The target is RNA polymerase sigma-70 factor from unclassified Bacteroidota, possibly a single domain of it.

Target sequence: MPEIQDYNLAIQIKEGNKQAFDRLFLKYFNPLYRYAFNLCKNKAIAEDSVQQTFIKIWKNTRSIPTDIAIGKILFTYTHNQMIDELRKENARKKYEDSLIQNSAIYTFEENKEDKQRTKAIIESAIDKLPEKSKEIFRLAKQEGLTHDEIAEYLKISPKTVENQLGNAYKKLREYLNPYKEIL

Starting minibinder sequence: MSFVEEVIEYGRRFLGDDDDSPEMQFVIRSAEELSEILDEEDRENLLEFLEESKSIQDVFMWIRVFLYFFQ

A model of the two together, with the target as the first chain:
Amino acid sequence: MPEIQDYNLAIQIKEGNKQAFDRLFLKYFNPLYRYAFNLCKNKAIAEDSVQQTFIKIWKNTRSIPTDIAIGKILFTYTHNQMIDELRKENARKKYEDSLIQNSAIYTFEENKEDKQRTKAIIESAIDKLPEKSKEIFRLAKQEGLTHDEIAEYLKISPKTVENQLGNAYKKLREYLNPYKEIL
Amino acid sequence: MSFVEEVIEYGRRFLGDDDDSPEMQFVIRSAEELSEILDEEDRENLLEFLEESKSIQDVFMWIRVFLYFFQ
């Protein structure tokens, strides 16, 4: 049997497949541990951070994004769990100074590829809007038209424009929520 | 309280008062940029989403989403 690719593992985990979860754990535990340990120099925190990452995946299987590499998700979760564990153990200041040097680029200073990824996620969510909401949303937010200008252009009431924009924000919130920790 | 100050306070709710951290600097810089590009309606919408945030990751997500809408 061919080895299951990471994409296939993510899909199977999303469906509740425990064997796929175990395979993901076996594949990624050591790389994630080395990553966390190299940053924090604390075996217990590194182990706990990786353990919490996999607990989070298993508890939230239905919310796993499948259009982002699962490895990137796992490293991001592990980083965030590591910060949380350090804060709980009162080693936060020393470790945060180290993270500022080593992790700021990874977490908060996006490179060009991360910016393109963020753009693609947001554009995909906009593309999922119903056609009327999408058109009105793009005219308002990307083309900069006022509600009255949109209403005149599309020959609809300003109330309809308001309602469609409100609906668009609600749907975008729903569509983007699974990606909130990796945006 | 100004829009910029409100966004910063939502960041501090989860990050504490260490403005020198890279996380807090991102929030501060982003709040300043958003104040220059968002109209009043979008400022209110962002603040509503930030009020409902349950983690710093929620705050980062909404900041990044709103920054993208206007680029």

All structures and outcomes described here are model predictions, and none is an experimental measurement.

The first design carries F69V. In the starting binder, F69 lies in the C-terminal loop and rests against the target's hydrophobic I122, I126, F137 and L172. The substitution is predicted to be neutral, so the starting sequence remains the working design. Valine reaches only target F137 and K141, which suggests that the ring's broader contact is dispensable.

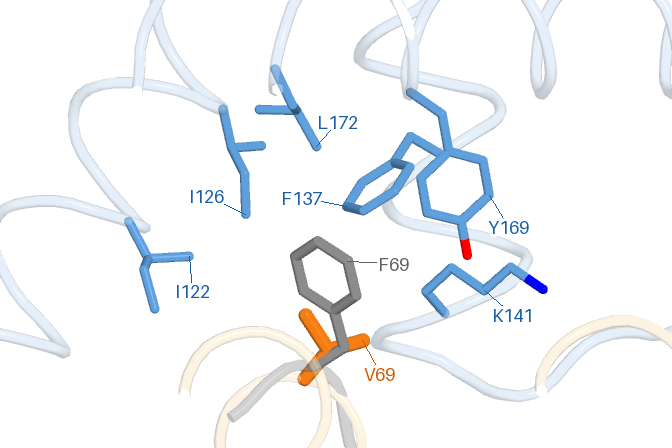
F69V near target I122, I126, F137, K141 and L172, with the old side chain in gray, the new one in orange and target residues in blue. Here and below, any dashes link polar atoms that lie close in one sampled model; a bond that most other predictions lack is treated as absent in the text.

F69P replaces the same phenylalanine with proline. Predicted affinity is higher, and this becomes the working design. The binder shifts, bringing P69 against target K141 and Q142. Binder R64 gains contacts with target E109 and T118, and binder Y68 with target I126, while binder N45, V65 and F70 each lose one. Since valine brought no gain, proline's constrained backbone may matter more than its small size.

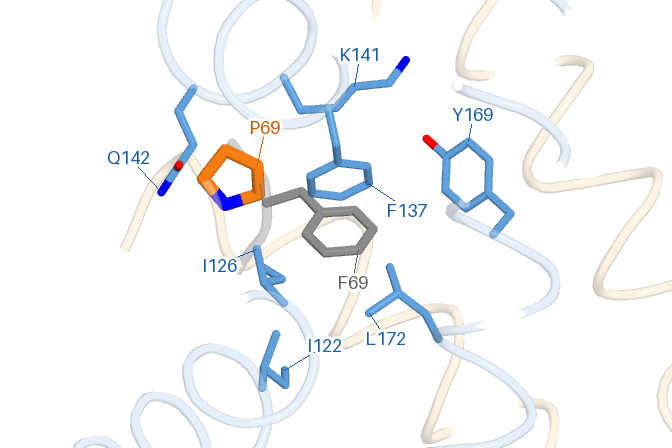
F69P with target I122, I126, F137, K141, Q142 and L172.

Q71N shortens the binder's C-terminal residue, which only grazes target K119. Predicted affinity is essentially unchanged, and Q71 stays. Asparagine makes no lasting contact, and although binder E41 now leans on target H147, exchanging amides at the chain's end seems to matter little.

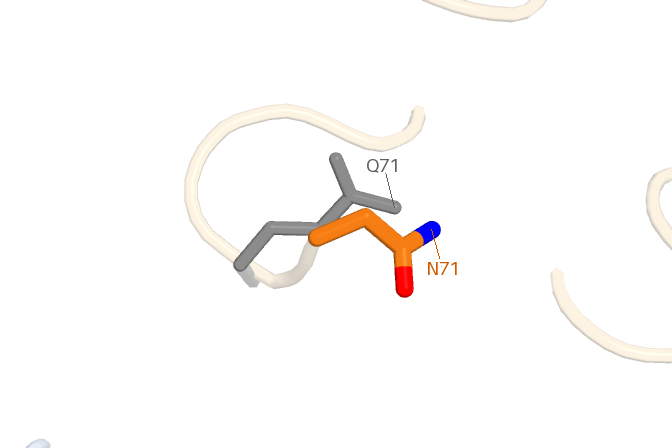
Q71N, with no target residue close enough to be drawn.

M61V alters helix 4, where the methionine lies against target R173, L176, K180 and L183. This design is predicted to bind more weakly and is set aside. It cannot be placed reliably on the target, so its contacts are unknown. Short, branched valine probably cannot span the surface that flexible methionine covers, and it is also less suited to a helix.

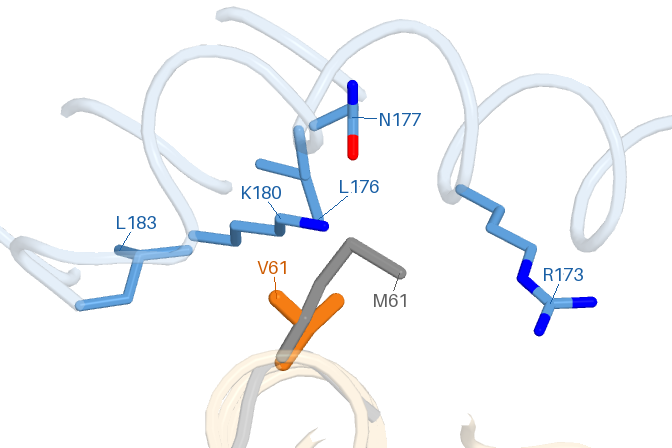
M61V with target R173, L176, K180 and L183.

Also in helix 4, F66E puts a carboxylate in place of a ring that contacts target Y169. The substitution is predicted to be deleterious, and F66 is retained. Yet glutamate still touches Y169, hydrogen-bonds to it and forms a salt bridge with target K141. These bonds may not repay the cost of stripping water from a charge and giving up aromatic packing.

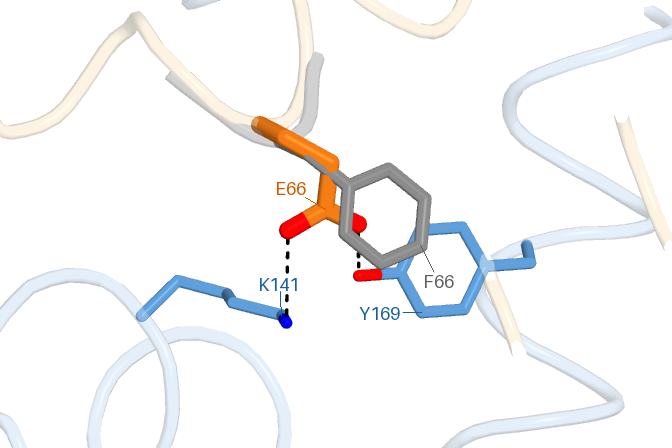
F66E beside target K141 and Y169.

Y68Q changes a helix 4 tyrosine that contacts target K119, I122, E123, I126 and Q142, with hydrogen bonds to E123 and Q142. It scores below the working design and is dropped. No dependable binding arrangement emerges. Glutamine can still form hydrogen bonds, so the likelier deficit is nonpolar surface against the two isoleucines.

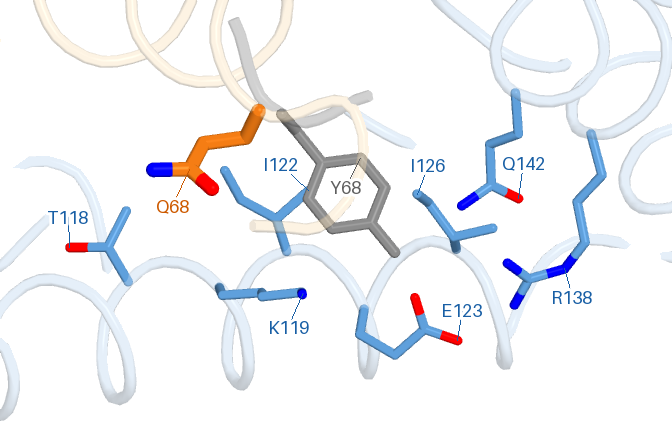
Y68Q laid onto the working design's pose, with target K119, I122, E123, I126 and Q142.

The next design carries R64K in helix 4. The arginine forms a salt bridge with target E109, touches target T118 and L183, and hydrogen-bonds to the L183 backbone. Lysine is predicted to be beneficial and enters the working design. In a shifted pose, it keeps the T118 and L183 interactions but lacks the salt bridge, and binder Y68 loses its packing with target E123. The contacts do not explain the gain, though the slimmer side chain may fit more easily.

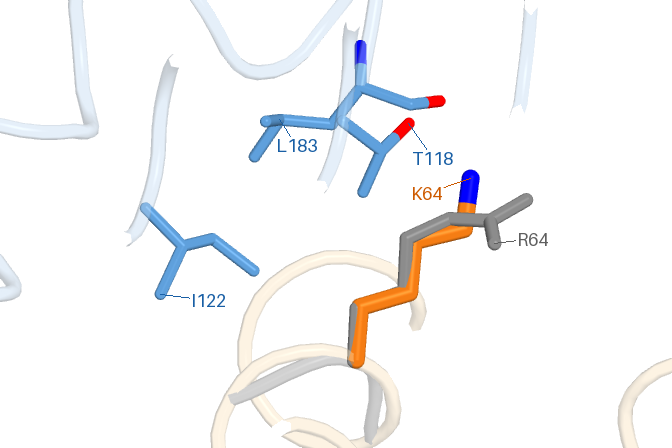
R64K with target T118, I122 and L183.

In helix 3, F49L replaces a ring that sits against target Y169. Predicted affinity is higher, so L49 is carried forward. Leucine keeps that contact as the pose adjusts. Binder D42 settles against target K141, and binder E41 moves against target H147, now hydrogen-bonding to its backbone. A smaller hydrophobic residue may let this helix seat better.

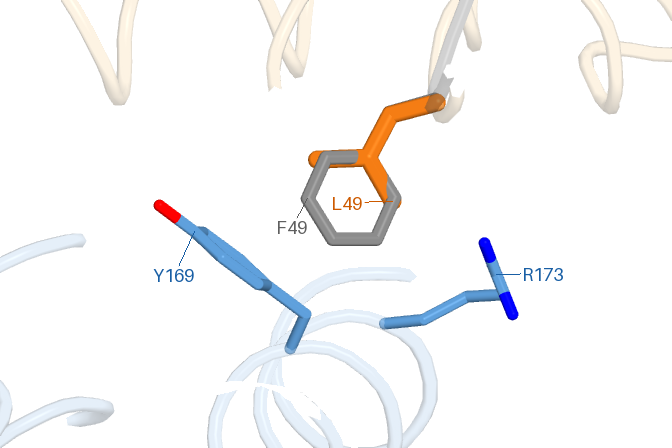
F49L beside target Y169 and R173.

I37V in helix 2 and K54D in a loop are introduced together, at positions with no persistent target contact. The pair scores above the working design, and both are kept. Neither new residue engages the target, so the contacts offer no explanation. An effect on the binder's fold or net charge is possible, but neither substitution can be credited alone.

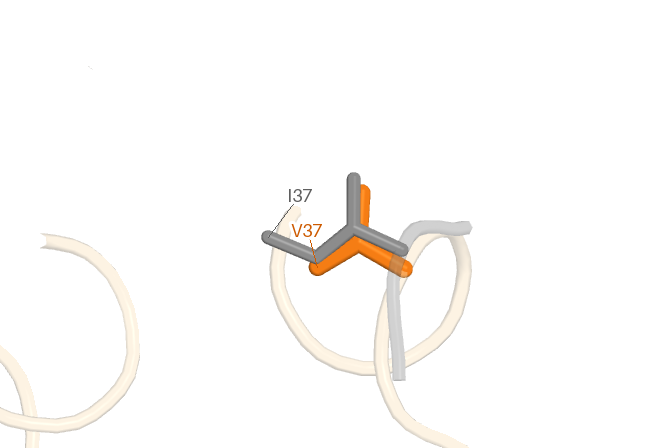
I37V, with no target residue near enough to be drawn.

Another design combines N45E, D58E and Y68L. Binder N45 touches target Y169, and binder D58 forms a salt bridge with target K180. Binder Y68 contacts target K119, I122 and I126 and hydrogen-bonds to E123 and Q142. The combination is predicted to bind more tightly and becomes the working design.

E45 now forms a salt bridge with target K141 and hydrogen bonds with H147 and Y169, while E58 pairs with target R173. L68 lies against target K119, I122 and E123, supplying nonpolar bulk without tyrosine's hydrogen bonds. Binder W62, F66 and P69 also gain contacts with target L172, K141 and Q142, respectively. Better charge pairing and closer packing could both contribute, but the three effects cannot be separated.

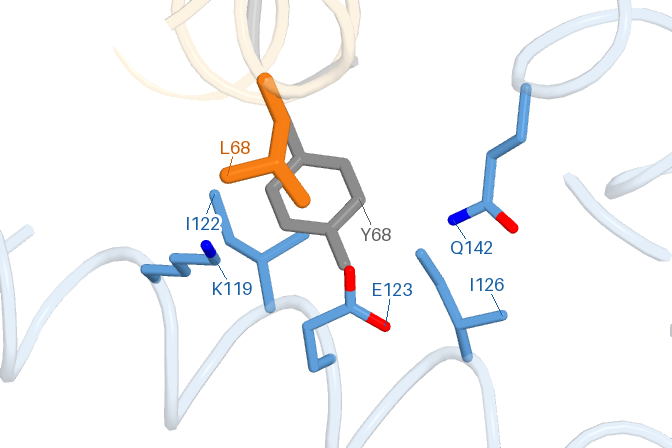
Y68L with target K119, I122, E123, I126 and Q142.

L15G and E58M come as a pair. Binder L15, in helix 1, only brushes target R87, whereas E58 holds the salt bridge to target R173. Predicted affinity is lower, and neither is adopted. G15 makes no steady contact, M58 lies along target R173 and K180 without pairing with their charges, and binder D42 loses its packing with target K141. The missing salt bridge, a helix loosened by glycine, or both could be responsible.

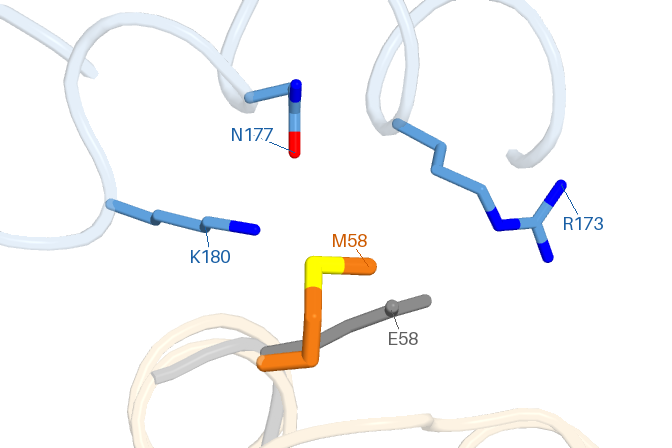
E58M with target R173, N177 and K180.

Q57E adds a charge in helix 4, where the glutamine touches target K180 and E181. The design scores level with the working design, which keeps Q57. Glutamate retains both contacts, while binder F26 loses touch with target F108. Any attraction to K180 may be offset by repulsion from the nearby E181.

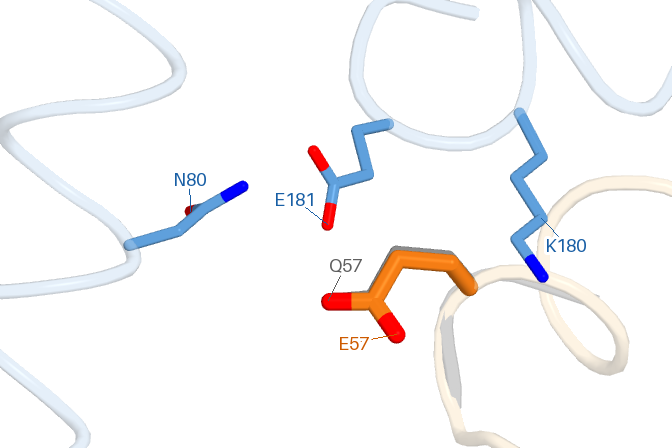
Q57E with target N80, K180 and E181.

F26R replaces a helix 2 phenylalanine that rests on target F108. It is predicted to be neutral and is not carried forward. The pose shifts, and arginine makes only a glancing contact with target L183. Binder E23, D42 and E45 lose packing with target F108, K141 and Y169, respectively. The aromatic pairing at position 26 therefore appears dispensable.

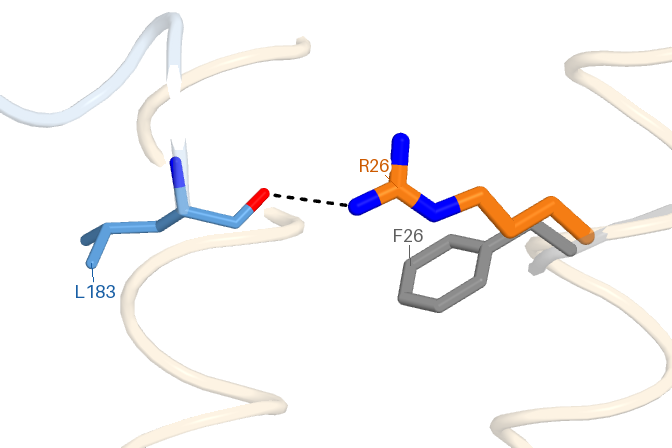
F26R near target L183.

Nearby in helix 2, E23I changes a glutamate that also contacts target F108. This design is predicted to bind far more weakly, so E23 stays. The binder shifts, and isoleucine finds no stable partner. The lost contact alone is a poor explanation, because F26R removed it without penalty. Losing the charge or placing a branched residue here may disturb the helix or its positioning.

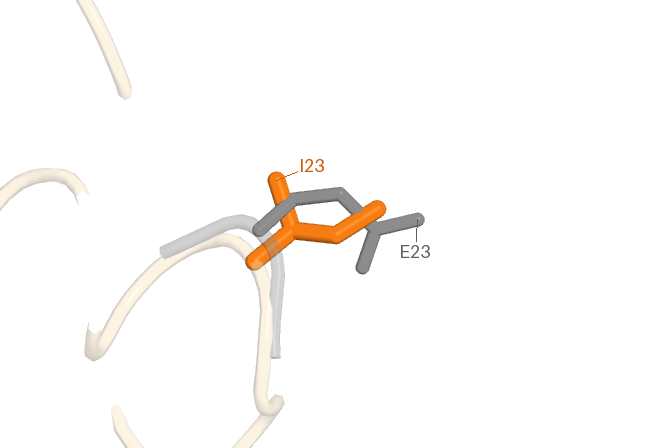
E23I, with no target residue within drawing range.

E45S shortens the helix 3 glutamate that forms a salt bridge with target K141 and hydrogen bonds with H147 and Y169. Predicted affinity is about the same, and the working design keeps E45. Serine only touches target Y169, so the polar network apparently adds little net benefit, perhaps because binder D42 also pairs with target K141.

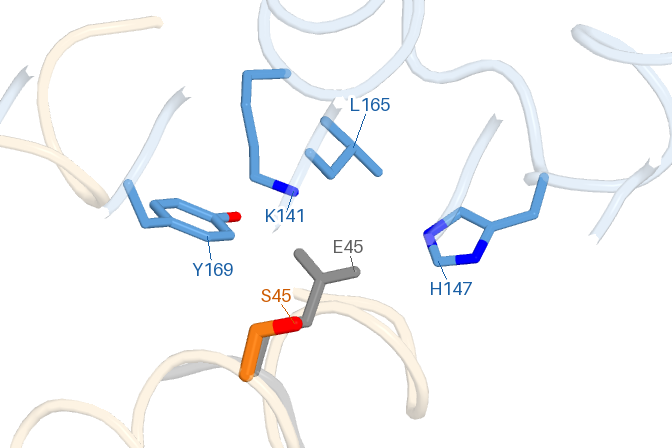
E45S with target K141, H147, L165 and Y169.

The best design overall is the one completed by N45E, D58E and Y68L, which also carries I37V, F49L, K54D, R64K and F69P. It has a confidently modelled interface and is predicted to bind far more tightly than the starting binder.

Final sequence: MSFVEEVIEYGRRFLGDDDDSPEMQFVIRSAEELSEVLDEEDREELLELLEESDSIQEVFMWIKVFLLPFQ

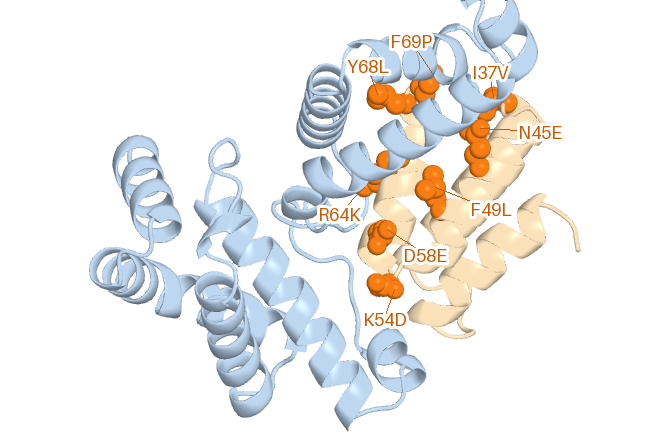
The final complex, with the target in pale blue, the binder in pale orange and side chains that differ from the start as orange spheres.

Against this target, the predictions favor a largely nonpolar face on binder helix 4: long, flexible methionine at 61 against target L176 and L183, phenylalanine at 66 against target Y169, and a hydrophobic residue such as leucine at 68 against target I122. Binder W62 and V65 complete this face, although neither was varied. The predictions also prefer leucine at 49 beside target Y169, lysine at 64 beside target L183, and proline at 69 beside target K141 and Q142.

Around this face, acidic binder residues at 42, 52 and 58 meet target K141 and R173, though their individual value is not established. Binder positions 26, 45, 57 and 71 tolerate the alternatives tried. The predictions argue against shortening M61 to valine, putting glutamate at 66 or glutamine at 68, combining L15G with E58M and, most strongly, replacing E23 with isoleucine.